Engineer: The target is a large polyvalent protein associated domain-containing protein, possibly just one domain of it: MSVTAEATRAIKKELKVLYPELKFSVSMRDYSVVNVILKEGDIDFKQYKTKEGEIYYTDDKRDYFNVNDCHIDSHWKGLARKIFKDILQIIYKHCGRHYDRNAGDMGADYAGWNYFIRVSVGSWCEPYVKKG

The starting binder is a nanobody: QVQLQESGGGLVQAGGSLRLSCAASGRTFGIFAMGWYRQAPGKERELVATIYDEGYTFYADSVRGRFTIARDNAKNTVYLQMNSLNPEDTAVYYCNARVLPGDSVRADHYWGQGTQVTVSS

Backbone model:
């Protein structure tokens, strides 16, 4: 499996089923990057940062941020943690294994990432719209 | 695997109140959100309110400020308090439960059979 237009459509469809009150944009770049943007919802994600998350996500003036997908459990709690983890699981389901510690014969010289993930709440040009 | 039983519907005058209840039974440990949808005659089903397991709530714009959703975790029961009802709130109200995704790619929604709410002018 890989990052394809079909996979991005499947991810968006499944996210809409799972979180009908949230609005997502799902796209890909160069068959190697999957982008998931949470564009709109009624959740204030800032309240769900852990102490480590407060240290990591310091720019509270912006209504958008990129989620560090390697540190969701250490940065986030509650509903935000669940949503971000569910997004990753759905990405893995449709794009395949994200990291491959044993990538065949490539050994230590080979990076383990099979594709790149970008998850964000809002974006620079379109900040997250919190309703309610 | 999850069964939902609604109650509390009926006929009420405009401006009045009703309280809907929904009890979940079966394999309920996987439910992470419960809520209410409604469907008026000739219209598509719409989301009304959601309560997440950790307590966060969502309301459609058309009911915000008038409806309150609450959950009794000890009883796996969700309530919808509907105040200031108007005739446009007339619909069949459906209880909904969302279960954590398993290995399935299928939608993880469970539905009750619905309860009629009729608001007369």
């Amino acid at each position: 499996m890989s990052v394809t237009a079909e996979a991005t459509r499947a991810i968006k469809k499944e996210l809409k089923v799972l979180y009908p009150e949230l609005k997502f944009s799902v796209s890909m770049r160069d068959y190697s990057v999957v982008n998931v943007i949470l564009k709109e919802g009624d959740i204030d994600f800032k309240q769900y940062k852990t102490k480590e998350g407060e240290i990591y996500y310091t720019d509270d003036k912006r209504d958008y941020f990129n989620v560090n997908d390697c540190h969701i459990d250490s940065h986030w709690k509650g509903l935000a943690r669940k949503i971000f983890k569910d997004i990753l699981q759905i990405i893995y389901k449709h794009c395949g294994r994200h990291y491959d510690r044993n990538a065949g014969d490539m050994g230590a010289d080979y990076a383990g990432w099979n594709y790149f993930i970008r998850v964000s709440v809002g974006s620079w040009c379109e900040p997250y719209v919190k309703k309610g | 695997q999850v069964q939902l039983q609604e109650s509390g519907g009926g006929l009420v005058q405009a401006g009045g109140s009703l309280r809907l209840s929904c009890a979940a039974s079966g394999r309920t440990f996987g439910i992470f959100a419960m809520g209410w949808y409604r469907q008026a005659p000739g219209k598509e089903r719409e989301l009304v309110a959601t309560i997440y397991d950790e307590g966060y709530t969502f309301y459609a714009d058309s009911v915000r400020g008038r409806f309150t959703i609450a959950r009794d975790n000890a009883k796996n029961t969700v309530y919808l308090q509907m105040n200031s009802l108007n005739p446009e709130d007339t619909a069949v109200y459906y209880c909904n439960a969302r279960v954590l995704p398993g290995d399935s790619v299928r939608a993880d929604h469970y539905w009750g059979q619905g309860t009629q709410v009729t608001v007369s002018s």

Where do they meet?

Analyst: On a patch of target helices and loops. The binder's Thr50, Tyr52 and Arg98 make polar contacts with target Glu21, while its aromatic side chains lie against target Leu18, Tyr19, Ile43 and Leu79. Numbering is sequential along each chain, not an antibody scheme. All structures, and all verdicts on binding, are computed rather than measured.

Engineer: How's binding affected by F32N?

Analyst: Positively, in the prediction. In CDR1, Phe32 rests against target Leu18 and Lys82. Asn32 keeps the Leu18 contact and hydrogen-bonds to target Asp86, so a small amide may suit this partly charged surface. The pose also shifts: binder Asp53 gains a salt bridge to Lys82, while Tyr56 lets go of target Asp42. This mutant becomes the current lead.

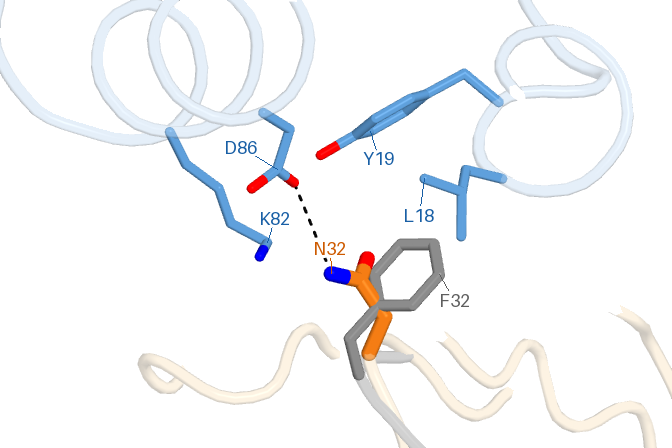
F32N beside target Leu18, Lys82 and Asp86, with the old side chain gray, the new one orange and target residues blue. Only one of the repeated predictions is pictured each time, with dashes for its possible hydrogen bonds; only those that persist from model to model count as bonds in the text.

Engineer: Should A107G be considered a gain-of-binding mutant?

Analyst: No, it is predicted to lose binding heavily. In CDR3, Ala107 nestles against target Glu14, Val17 and Leu18, and its backbone hydrogen-bonds to Glu14. Glycine removes the methyl group and may loosen the loop, which could explain why no reliable pose emerges.

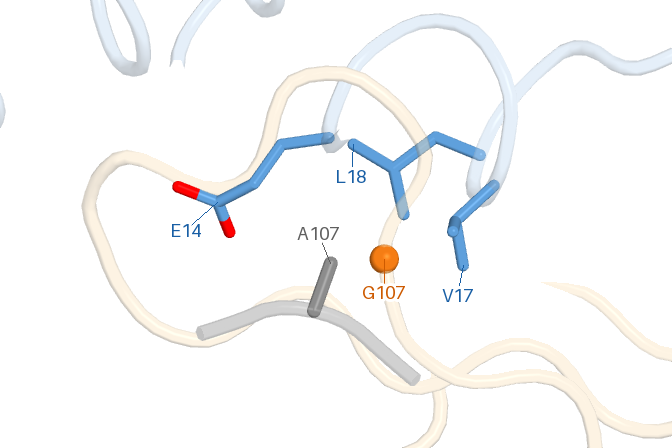
A107G overlaid near target Glu14, Val17 and Leu18.

Engineer: Imagine the current lead with Y52V/L100V/G102Q. How would its affinity compare?

Analyst: Predicted affinity is far lower, with no convincing complex. Tyr52 in CDR2 touches target Tyr19, Leu79 and Lys82 and hydrogen-bonds to Glu21, a reach valine lacks. In CDR3, Leu100 contacts target Leu18, and the Gly102 backbone bonds to target Lys93. Any of these substitutions could be responsible.

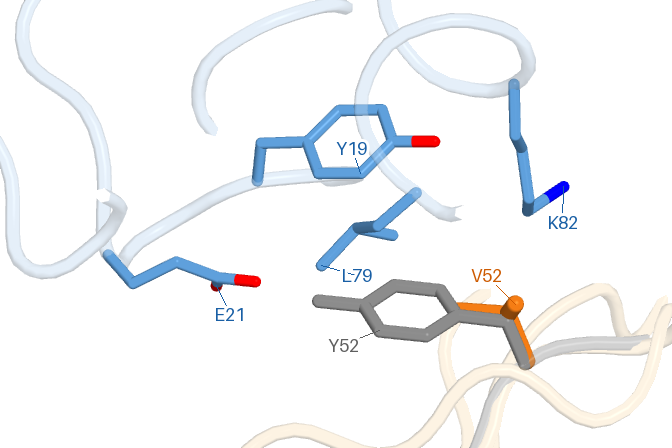
Y52V overlaid near target Tyr19, Glu21, Leu79 and Lys82.

Engineer: If the current lead acquires Y52M/D103E/R106H, which way would binding move?

Analyst: Sharply downward, by prediction, and the binder's placement becomes uncertain. Methionine is hydrophobic but has neither Tyr52's ring nor its hydroxyl. In CDR3, Asp103 only grazes target Lys93, while Arg106 lies against target Glu14, an acid that may suit a shorter, mostly neutral histidine less well. These effects can't be separated.

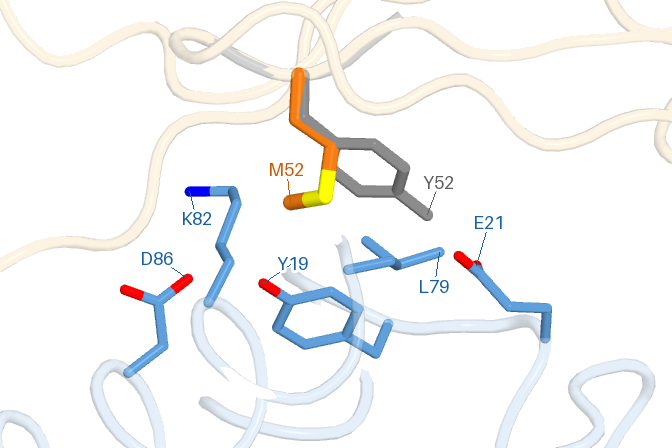
Y52M overlaid near target Tyr19, Glu21, Leu79 and Lys82.

Engineer: Gain, loss or no change from N32Q/G102D/R106N?

Analyst: A large predicted loss, without a dependable pose. Glutamine's extra length may misplace the amide that bonds to target Asp86. Aspartate may restrict the backbone where Gly102 meets target Lys93, and asparagine removes Arg106's positive charge beside target Glu14. None can be singled out.

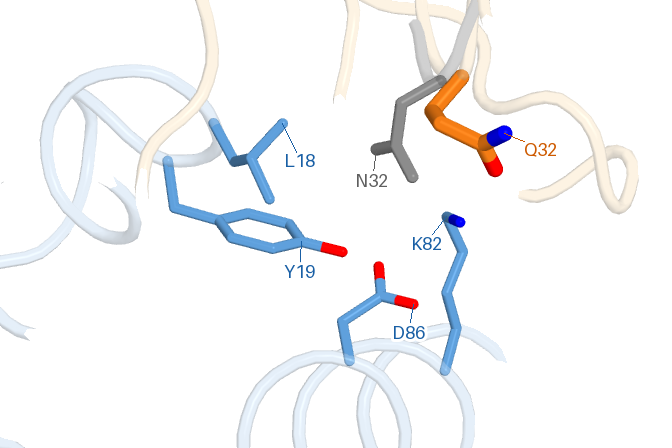
N32Q overlaid near target Leu18, Lys82 and Asp86.

Engineer: How's binding affected by A107Y?

Analyst: Very negatively, as modelled, leaving no trustworthy pose. Ala107 sits close against the target helix bearing Glu14, Val17 and Leu18, where a tyrosine ring probably has no room. Since glycine also fares badly, the position seems to need a side chain, but a small one.

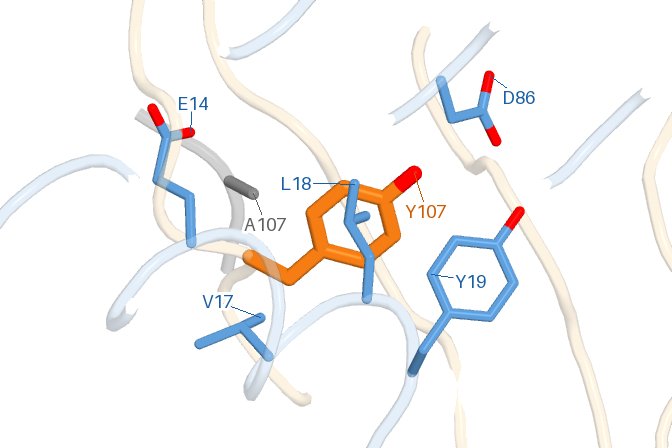
A107Y overlaid near target Glu14, Val17 and Leu18.

Engineer: Does N32F/R98N count as a gain-of-binding mutant?

Analyst: No, computed binding falls steeply, and no pose is convincing. Arg98 in CDR3 forms a salt bridge with target Glu21, bonds to the Leu18 backbone and rests on Pro20. Asparagine lacks its charge and length. Restoring Phe32 also forfeits the bond to target Asp86, but the starting design docks with Phe32, so losing Arg98 probably matters.

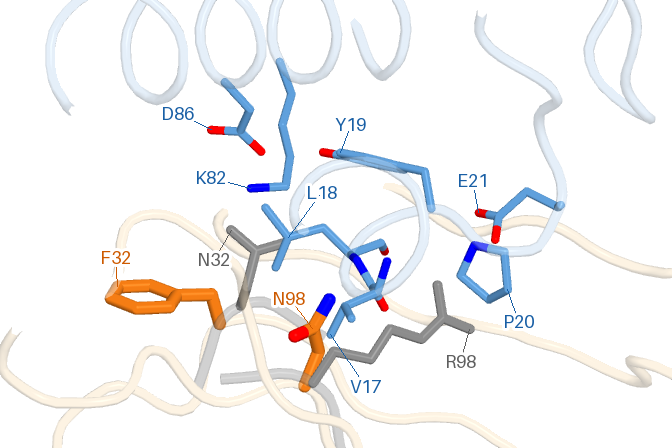
N32F/R98N overlaid near target Leu18, Pro20, Glu21 and Asp86.

Engineer: Picture a version differing only by R106K/D108A. How would its affinity compare?

Analyst: Predicted affinity is higher, making this the current lead. Lys106 gives up arginine's contact with target Glu14, and Ala108, like the aspartate, just brushes target Val17. Binder Leu100 gains packing against Glu14 and Val17. However, hydrogen bonds to target Asp86 and Lys93 disappear, and binder Glu54 approaches the similarly charged Asp86. The contacts don't readily explain the gain.

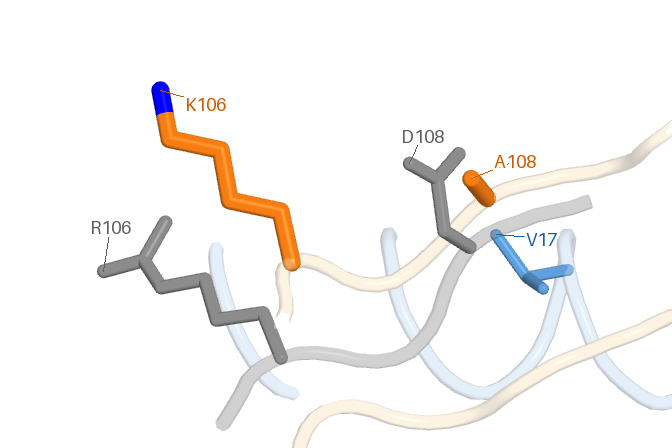
R106K/D108A overlaid near target Val17.

Engineer: Suppose the current lead acquires Y52F/Y56F/P101S. Where does binding go?

Analyst: Far downward, as computed, with no reliable placement. Both CDR2 rings survive but lose their hydroxyls, which probably costs Tyr52's bond to target Glu21. Tyr56 lies against target Gly78, Leu79 and Lys82. Pro101 touches target Glu14 and bonds through its backbone to Lys93, and serine might slacken that part of CDR3. The blame could be shared.

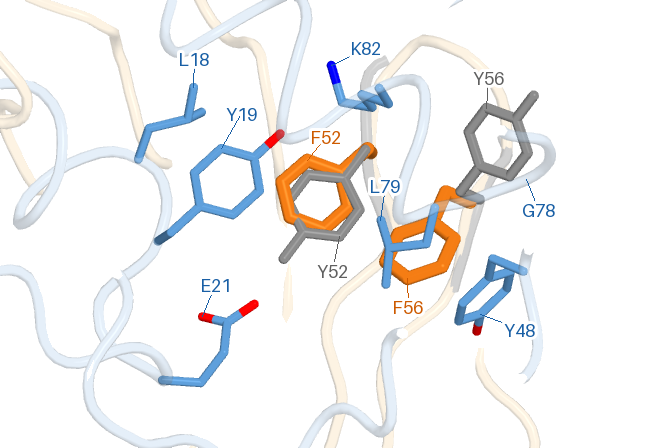
Y52F/Y56F overlaid near target Glu21, Gly78, Leu79 and Lys82.

Engineer: Gain, loss or no change from F58L?

Analyst: A predicted loss. In CDR2, Leu58 keeps phenylalanine's contacts with target Asp42 and Ile43 and adds Glu21. Elsewhere, framework Leu47 loses target Glu21, and Leu100 loses target Glu14. That lost packing may outweigh the new contact, even though binder Glu54 moves away from target Asp86.

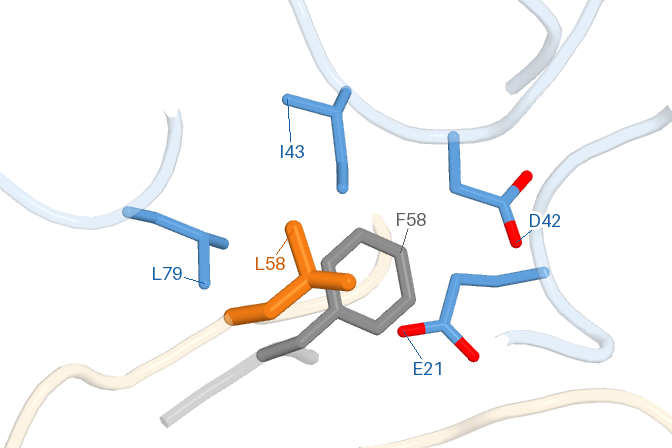
F58L beside target Glu21, Asp42, Ile43 and Leu79.

Engineer: How's binding affected by F58L/K106R/H109Q?

Analyst: Positively, as modelled, and this becomes the current lead. Leu58 again touches target Glu21, Asp42 and Ile43, and the restored Arg106 regains target Glu14. Gln109 in CDR3 keeps histidine's hydrogen bond to the target Val17 backbone but sheds its packing. Binder Thr50 and Asn32 gain bonds to target Glu21 and Lys82, respectively, although Leu100 loses some contacts. Since F58L alone is unfavorable, the gain presumably depends on one or both accompanying substitutions.

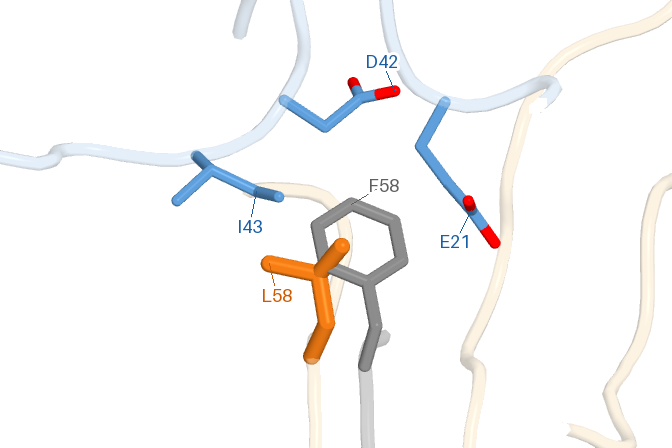
F58L beside target Glu21, Asp42 and Ile43.

Engineer: Should Y52T be considered a gain-of-binding mutant?

Analyst: No, predicted binding drops greatly, and no credible pose remains. Threonine has a hydroxyl but is probably too short to reach target Glu21 or cover Tyr19, Leu79 and Lys82. This isolates the importance of Tyr52 and fits the losses in mutants carrying valine, methionine or phenylalanine there.

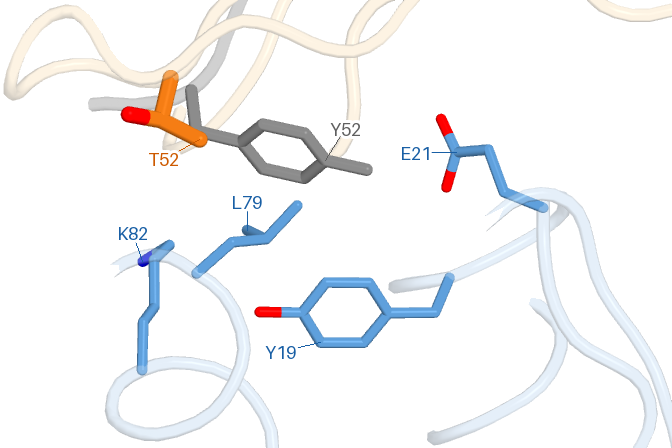
Y52T overlaid near target Tyr19, Glu21, Leu79 and Lys82.

Engineer: Imagine the current lead with Y56T/R106K/A108Y. How would affinity compare?

Analyst: It is expected to be lower. Tyr56 spans target Gly78, Leu79 and Lys82, whereas threonine reaches only Leu79. Lys106 still meets target Glu14, and Tyr108 merely skims Val17. Binder Tyr37, Leu47 and Thr50 lose contacts with target Glu21. Removing the ring may unsettle this face, though that substitution isn't isolated.

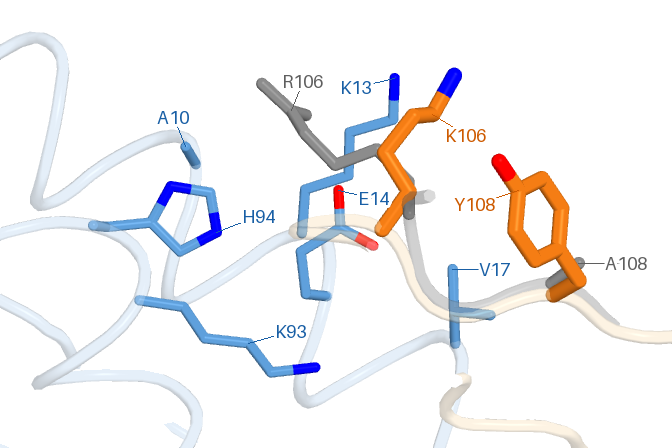
R106K/A108Y beside target Lys13, Glu14, Val17 and Lys93.

Engineer: If the current lead acquires T50Y/P101W/A108Y, which way would binding move?

Analyst: Steeply downward in the prediction, with no secure pose. Each substitution adds bulk. Tyrosine could crowd the spot where Thr50 bonds to target Glu21, and tryptophan could distort the loop where Pro101 meets target Ile90. Ala108 hardly engages target Val17, but its substitution can't be excluded as a cause.

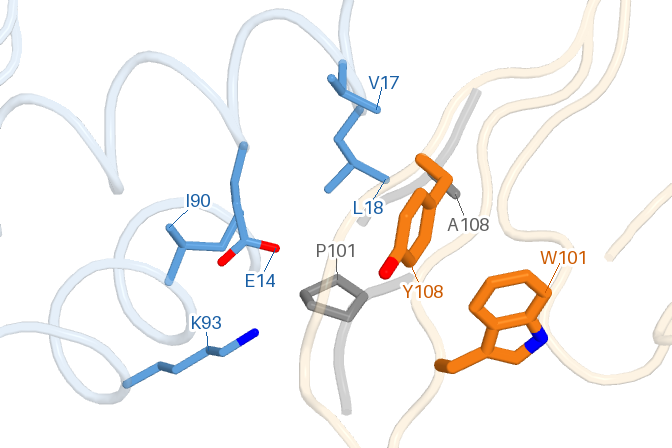
P101W/A108Y overlaid near target Glu14, Val17, Ile90 and Lys93.

Engineer: Gain, loss or no change from G102N/A107Y/A108M?

Analyst: A large computed loss, with the complex left uncertain. A107Y is already damaging alone in an earlier lead, so crowding near target Glu14 is a plausible cause. Asparagine may also disturb Gly102's backbone bond to target Lys93, while methionine's effect at the peripheral position 108 is unknown.

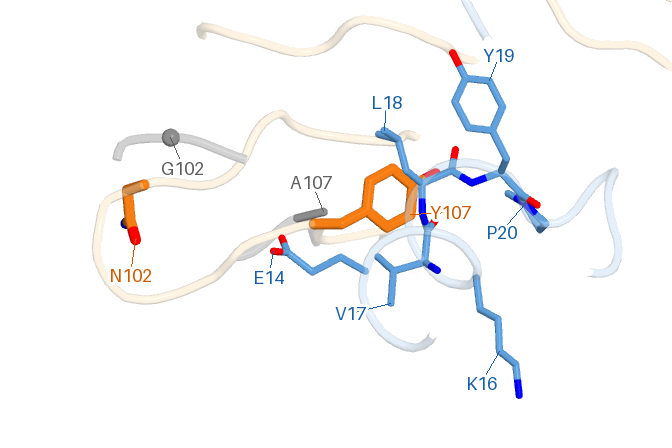
G102N/A107Y overlaid near target Glu14, Val17 and Leu18.

Engineer: Which design is best overall?

Analyst: The one carrying F32N/F58L/D108A/H109Q: QVQLQESGGGLVQAGGSLRLSCAASGRTFGINAMGWYRQAPGKERELVATIYDEGYTLYADSVRGRFTIARDNAKNTVYLQMNSLNPEDTAVYYCNARVLPGDSVRAAQYWGQGTQVTVSS

Its predicted binding is far better than the starting design's, with moderate confidence in the modelled interface.

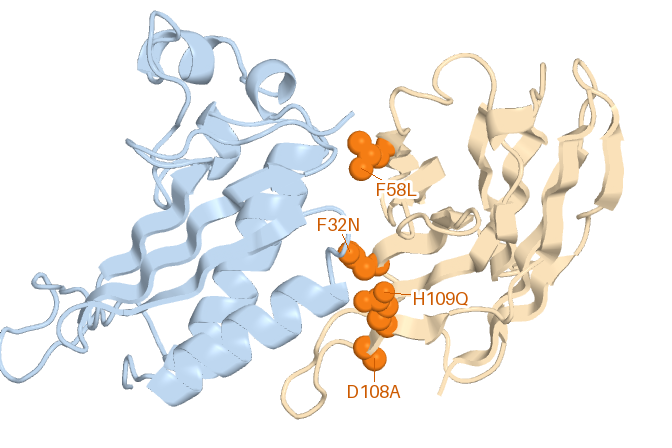
The whole final complex, with the target pale blue, the binder pale orange and side chains that differ from the start as orange spheres.

Engineer: What does this target want from a binder?

Analyst: The predictions favor surrounding target Glu21 with hydroxyls from Tyr37, Thr50 and Tyr52, plus the positive charge of Arg98. They favor tyrosines at binder positions 52 and 56 against target Leu79 and Lys82, a small amide at 32, and alanine at 107 against the helix bearing target Glu14. Leu58, Ala108 and Gln109 are supported only in combination with other substitutions.

The clearest things to avoid are shrinking Tyr52 and giving position 107 either no side chain or a bulky one. Combined mutants also argue, less directly, against shortening Arg98 or Tyr56, enlarging Thr50, or replacing Pro101 and Gly102, which meet target Ile90 and Lys93.